# Tuning a nanobody against a Fido domain-containing protein

The target is a Fido domain-containing protein from Actinomycetes.

Target sequence: MTRFLTLTQALRAAEAVMGETPLVRDIGLVESALARPRTSVLGQDAYPSLDQKAAAMLQSLATNHPLVDGNKRMAFACTSVFLTMNGAPLTLDDENQAYDLVIAVATSELRDVHEIARALREGM

Starting nanobody, numbered sequentially along the chain: QLQLVESGGGLVQAGGSMRLSCAASGSIDYYLVGWHRQAPGKQRELVAAILGGITFYDDSVKGRFTISRDNTKNTVYLQMNSLKVEDTAVYYCARSSGFFLVFAYWGQGTQVTVSS

Here is the predicted structure of the unmutated complex.
Amino acid sequence: MTRFLTLTQALRAAEAVMGETPLVRDIGLVESALARPRTSVLGQDAYPSLDQKAAAMLQSLATNHPLVDGNKRMAFACTSVFLTMNGAPLTLDDENQAYDLVIAVATSELRDVHEIARALREGM
Amino acid sequence: QLQLVESGGGLVQAGGSMRLSCAASGSIDYYLVGWHRQAPGKQRELVAAILGGITFYDDSVKGRFTISRDNTKNTVYLQMNSLKVEDTAVYYCARSSGFFLVFAYWGQGTQVTVSS
């Protein structure tokens, strides 16, 4: 059974990687991003795999700017926490590739959730 | 260079308890720290992890294992109760990188053997 991040867990994850309480610009954007893994279209999961669920959430956090600062770090942290709580932690340990991935997502150079999900495991 | 040193492993009878420790040479405060295990012939699997106030457990150990930390000692613990023979494995401590929260630093492992 898939475990989903709560708002509290997402904000704690952001705080952990930032070393300070995140300054939230729009809490609704955080909630919207966290709801995206549950998206259903015609009674079917829009993102059936864990990696696709994580990619959709990452995309929303990175592009919608729910925080005043630290949106990319929050996007990373929430992605990692989500996959870890579901028993499938990230294994790609190249920080430059991880950073380039989130930049590509944040700038909409990479828009396809399936390709984002693949990049989370394999790198760009 | 961060170093992680596991200790506390050994031989224990089924139904027994054991506590593993992972001493870090640097800070663990803002990092994901996890215990993984690898049984003979099996792939390494995540057992438990901790980030801030958030803990995670594999379903096979939930209710029996407890992960905790002592930030003043840069140490993470795995309390293992009601041990079963299938818990026999090498247990590895790992800490994430600071930026992406991917497990990047690994200890050498400690053997846990549960006898019937």

All structures and outcomes here are computed predictions rather than laboratory measurements.

## 1. L32W

Problem: What happens when L32W puts a bulky aromatic ring in the binder's CDR1?

Solution: Computed binding goes down sharply from the starting design, our first baseline. Leu32 rests against target Thr84, while the tryptophan version has no reliably predicted pose. The indole may be too large for this spot.

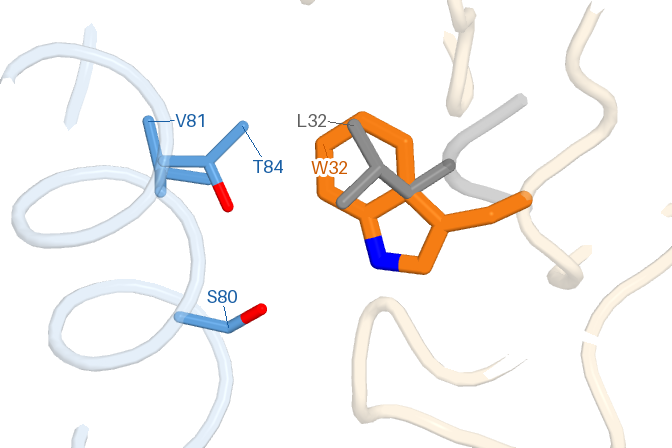
L32W beside target Ser80, Val81 and Thr84, with the old side chain gray, the new one orange and target residues blue. Dashes in these pictures mark polar contacts in a single prediction; the text counts only contacts that most of the models share.

## 2. L51S

Problem: How does a small, polar side chain fare in CDR2, with L51S?

Solution: The calculation disfavors it. Leu51 covers target Ala13 and Ala16, a nonpolar patch of helix. With serine the binder's placement becomes uncertain, perhaps because it cannot cover those methyl groups.

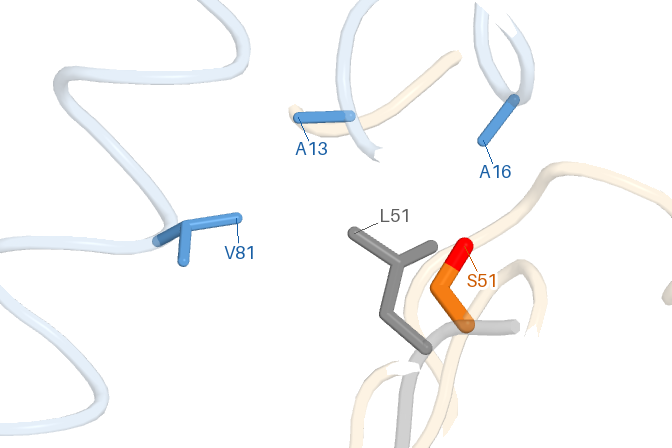
L51S near target Ala13, Ala16 and Val81.

## 3. L101K

Problem: What does a positive charge in CDR3, from L101K, do?

Solution: It makes a poorer predicted binder. Leu101 lies against target Val17 and Ala77, and its backbone hydrogen-bonds to target Ser80. Lysine yields no dependable pose, plausibly because burying a charge among nonpolar groups is costly.

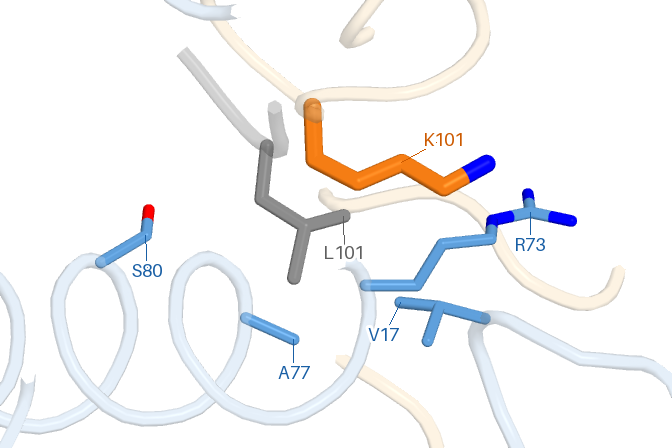
L101K among target Val17, Arg73, Ala77 and Ser80.

## 4. F99D and F100W

Problem: What if F99D and F100W swap two CDR3 phenylalanines for an acid and a larger ring?

Solution: Computed binding goes up sharply, and this design becomes the baseline. Asp99 gives up phenylalanine's contacts with target Arg73, Phe76 and Tyr99 and sits near the like-charged target Glu95. Trp100 keeps target Phe76 and Ala98, leaves Leu90 and adds Arg73, Glu95 and Tyr99. Binder Val102 also reaches target Phe76. One ring now covers much of what two did, but this design cannot separate the changes.

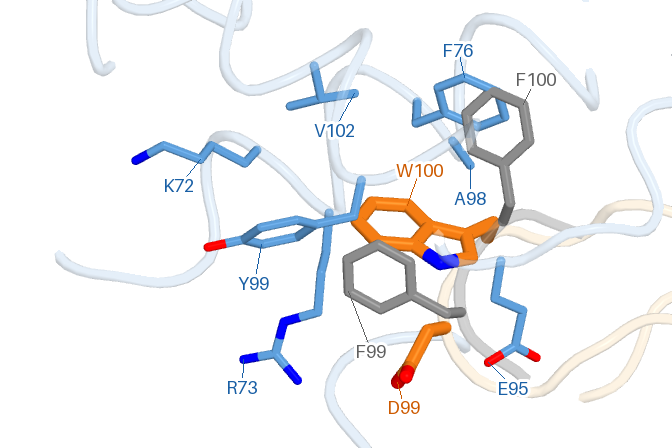
F99D and F100W with target Arg73, Phe76, Glu95, Ala98 and Tyr99.

## 5. D99F

Problem: With Trp100 in place, what does restoring phenylalanine through D99F do?

Solution: Computed binding goes down, so Asp99 stays. Phe99 meets target Phe76 and Tyr99 and removes the like-charge pairing with Glu95, and a few contacts form elsewhere. However, Trp100 loses target Arg73 and Leu101 loses target Ala13, suggesting that the adjacent rings compete for room.

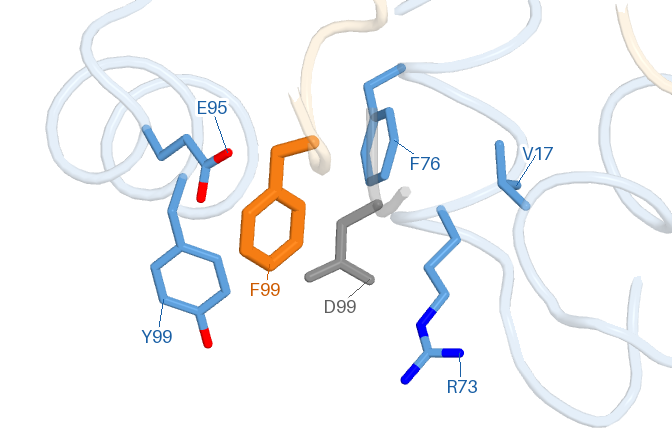
D99F near target Arg73, Phe76, Glu95 and Tyr99.

## 6. D99I and W100Y

Problem: How do a branched side chain and a phenol, D99I and W100Y, compare here?

Solution: The pair is disfavored by the calculation. Ile99 only grazes target Val17, Arg73 and Glu95. Tyr100 keeps most of tryptophan's partners but misses target Tyr99, and binder Tyr30 loses target Ala16. Either change could be responsible.

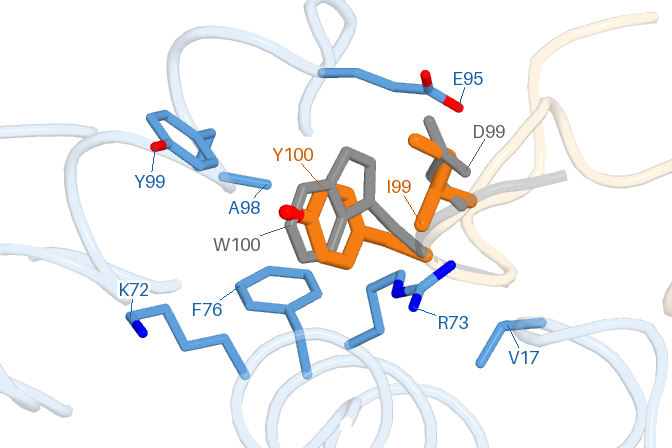
D99I and W100Y with target Val17, Arg73, Phe76, Glu95 and Tyr99.

## 7. G52V

Problem: What follows when G52V gives a CDR2 glycine a side chain?

Solution: The result is a better predicted binder, and Val52 joins the baseline. Both residues merely brush target Arg12, so contacts do not explain the gain. Valine may limit the loop's flexibility.

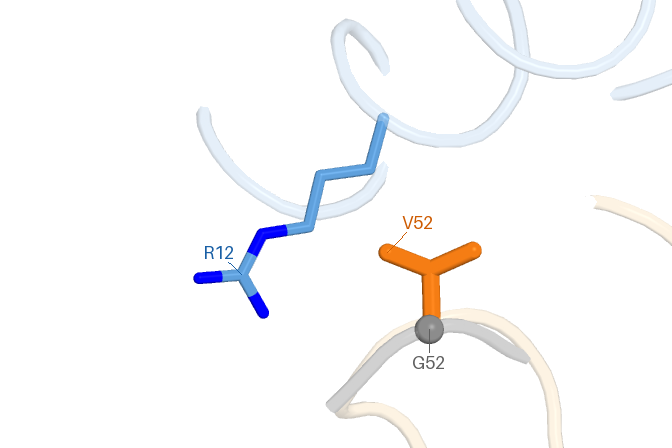
G52V beside target Arg12.

## 8. F56V and L101T

Problem: What is the effect of two smaller, beta-branched residues, F56V in CDR2 and L101T in CDR3?

Solution: Computed binding drops steeply, and no trustworthy pose emerges. In the baseline, Phe56 leans on target Met85, while Leu101 nestles among target Ala13, Ala16, Val17 and Ala77. Both changes remove nonpolar surface, so either may contribute.

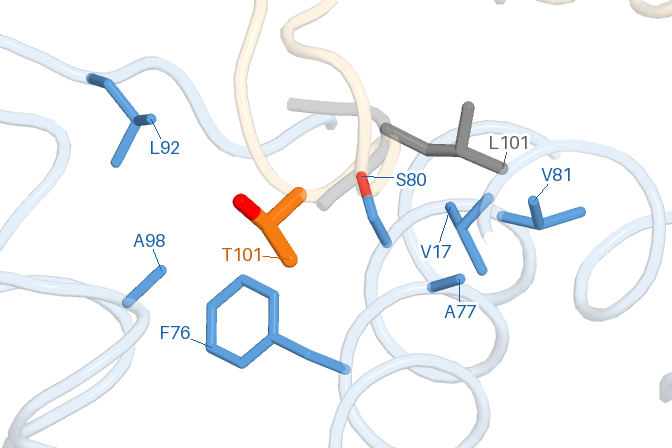
L101T laid onto the baseline pose, near target Val17, Phe76, Ala77 and Ser80.

## 9. G53H and W100E

Problem: How does the binder respond to G53H in CDR2 with W100E in CDR3?

Solution: The calculation strongly disfavors this design and cannot place it with confidence. Gly53 hardly reaches target Arg12, whereas Trp100 spans target Arg73, Phe76, Ala98, Tyr99 and Val102. Losing that broad ring is a plausible cause, although histidine is not tested alone.

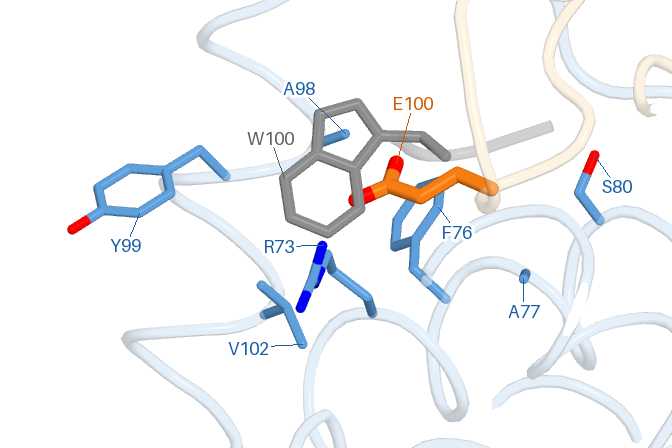
W100E laid onto the baseline pose, near target Arg73, Phe76, Ala98 and Tyr99.

## 10. F56K and L101G

Problem: What if F56K adds a charge while L101G removes a side chain?

Solution: This is a far poorer predicted binder, with no settled pose. Lysine replaces the ring on target Met85, and glycine has nothing to fill the space around target Val17 and Ala77. Their separate costs are unresolved here.

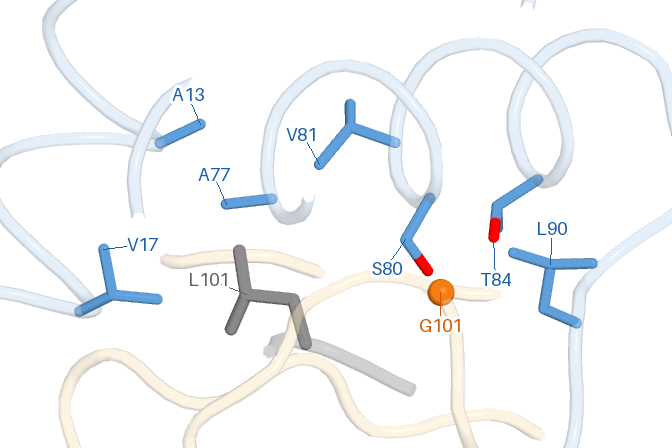
L101G laid onto the baseline pose, near target Ala13, Val17, Ala77 and Ser80.

## 11. D99N

Problem: What does neutralizing binder Asp99 with D99N do?

Solution: Computed binding holds about level, and the baseline keeps aspartate. Both residues lightly touch target Val17 and Arg73, and asparagine also skims Glu95. A small, polar side chain seems to matter more than the charge.

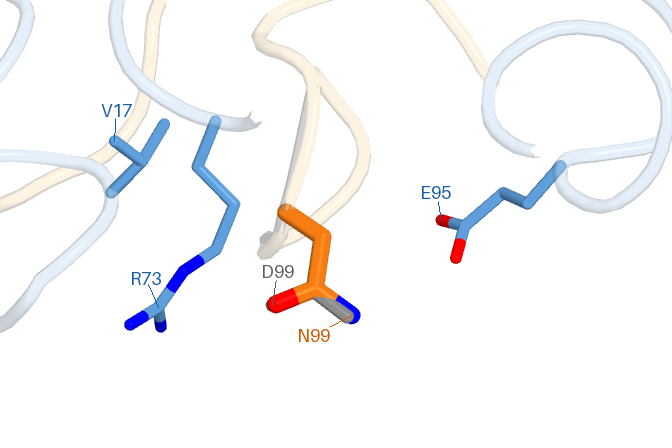
D99N near target Val17, Arg73 and Glu95.

## 12. L101G

Problem: How does L101G fare on its own?

Solution: Computed binding goes far down. Without the leucine bridging target Ala13, Ala16, Val17 and Ala77, no reliable pose remains. Glycine could still make the backbone hydrogen bond to target Ser80, so the loss probably reflects missing packing or a floppier loop.

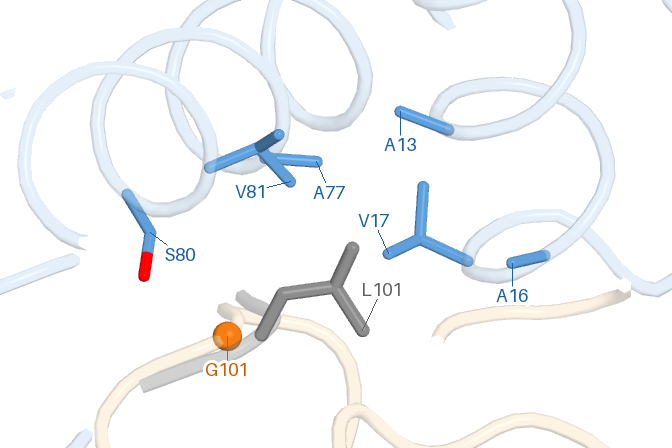
L101G among target Ala13, Ala16, Val17, Ala77 and Ser80.

## 13. I54L and F56P

Problem: What comes of altering CDR2 with I54L and F56P?

Solution: The calculation heavily disfavors the pair. Position 54 still contacts target Gln9, and position 56 still contacts target Met85. Farther away, Leu32 loses target Thr84 and Leu101 loses target Ala13 and Ala16. Proline may distort the backbone and shift the binder, though Leu54 could contribute.

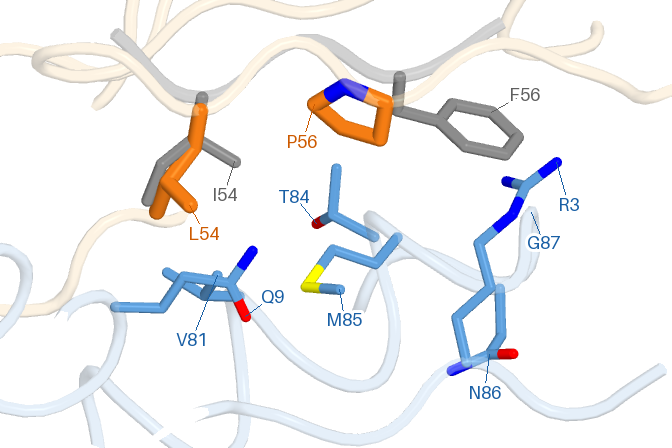
I54L and F56P with target Gln9, Val81, Thr84 and Met85.

## 14. W100F

Problem: What happens when W100F restores the starting ring?

Solution: Predicted binding is essentially unchanged, and Trp100 stays. Phenylalanine retains target Arg73, Phe76, Ala98 and Tyr99, trading target Val102 for Glu95. Together with design 5, this suggests that the gain in design 4 owes more to F99D.

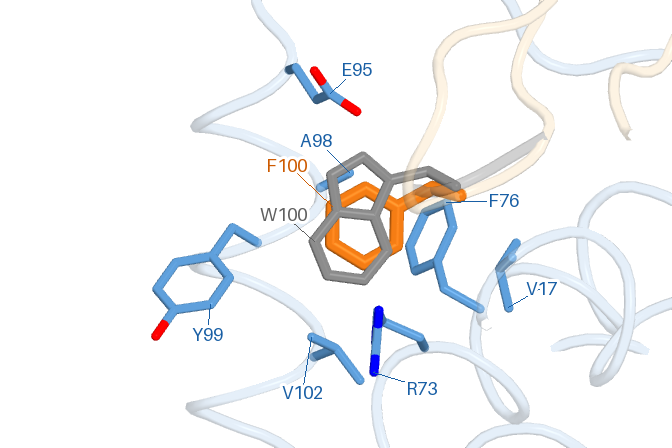
W100F with target Arg73, Phe76, Glu95, Ala98, Tyr99 and Val102.

## 15. Y57Q

Problem: How does Y57Q, exchanging a CDR2 ring for an amide, compare?

Solution: The calculation has no clear preference, so Tyr57 remains. A glancing contact with target Arg3 becomes a backbone hydrogen bond, while Leu101 loses target Ala16. These effects may cancel.

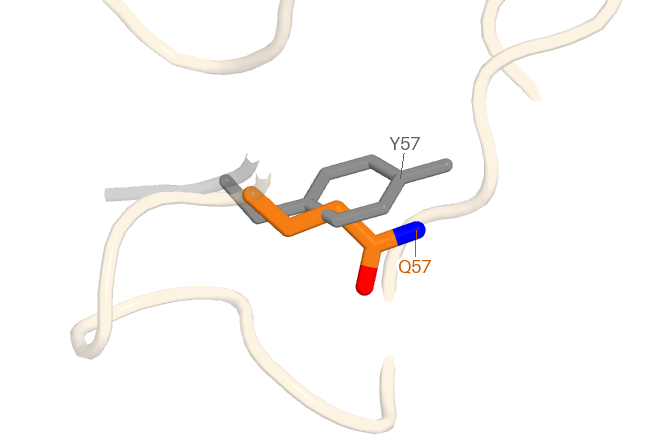
Y57Q, with no target residue close enough to draw.

## 16. V52I and D99I

Problem: What do two isoleucines, V52I and D99I, bring?

Solution: Computed binding goes down. Ile52 contacts target Arg12, Glu15 and Ala16, where valine only brushed Arg12. Ile99 grazes target Val17 and Glu95 rather than Val17 and Arg73. Added contact evidently guarantees nothing. As in design 6, a poorly buried hydrophobic residue at 99 may be costly, but neither design isolates it.

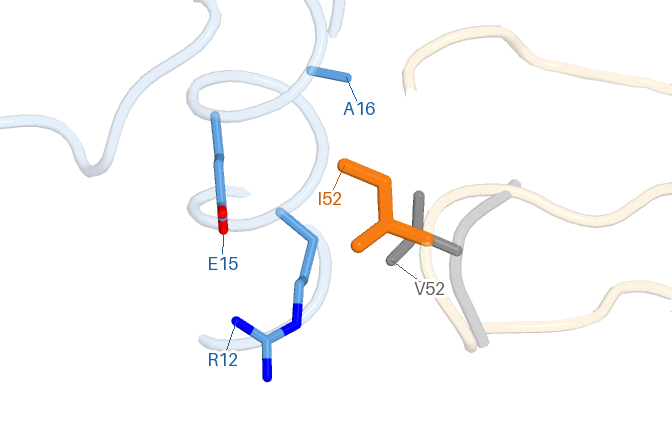
V52I beside target Arg12, Glu15 and Ala16.

## 17. L101F and F103W

Problem: What if L101F and F103W enlarge two CDR3 side chains?

Solution: The design is a much poorer predicted binder. Phe101 keeps most of leucine's contacts, exchanging target Ala13 for Val81. Trp103 loses phenylalanine's close fit on target Pro89 and its backbone hydrogen bonds to Leu90 and Leu92, and binder Val102 loses target Leu90 and Thr91. Asp99 gains a salt bridge to target Arg73, and Trp100 reaches target Lys72, yet the added bulk may pry CDR3 off the target loop.

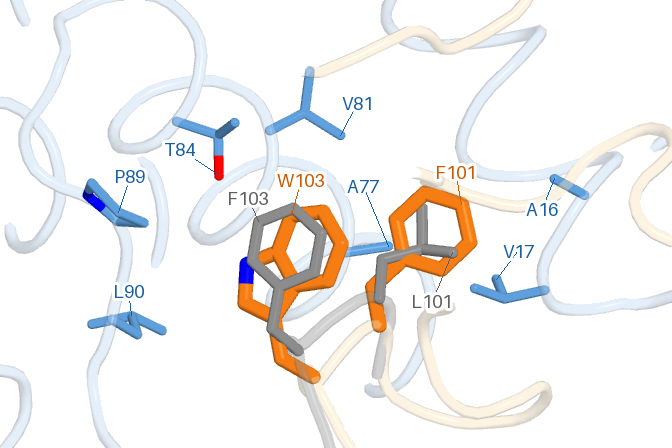
L101F and F103W with target Val17, Ala77, Val81, Pro89 and Leu90.

## What this target wants

The best overall is design 7, which carries G52V, F99D and F100W. It is a far better predicted binder than the start, with a confidently modelled interface.

Final sequence: QLQLVESGGGLVQAGGSMRLSCAASGSIDYYLVGWHRQAPGKQRELVAAILVGITFYDDSVKGRFTISRDNTKNTVYLQMNSLKVEDTAVYYCARSSGDWLVFAYWGQGTQVTVSS

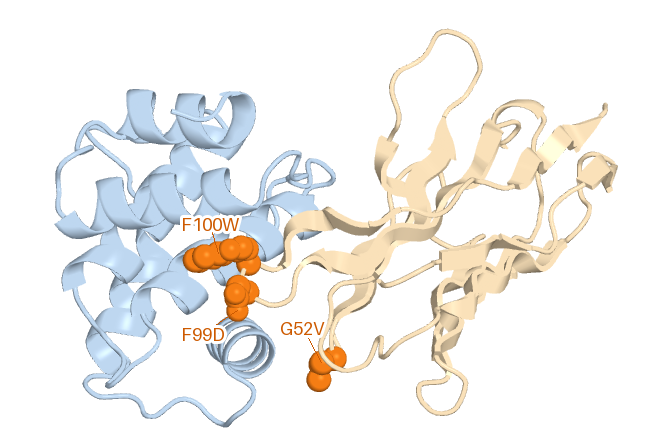
The final complex, with the target pale blue, the binder pale orange and the side chains changed by G52V, F99D and F100W as orange spheres.

The predictions favor a largely hydrophobic interface led by CDR3. Leu101 fits between the target helices bearing Val17 and Ala77, and tryptophan or phenylalanine at 100 covers target Arg73, Phe76, Ala98 and Tyr99. Binder Val102 and Phe103 follow the target loop from Pro89 to Leu92, with Phe103 pairing backbone to backbone. Beside these anchors, position 99 does best with a small, polar aspartate or asparagine.

Elsewhere, the calculation prefers leucine to tryptophan at binder position 32, leucine to serine at 51, and valine to glycine at 52. Phe56 on target Met85 looks worth keeping, though it is only ever replaced alongside another change. The predictions argue against removing or charging the side chain at 101 and against a second ring at 99. Paired changes also suggest avoiding an acid at 100, proline at 56, and extra bulk at 101 and 103 together.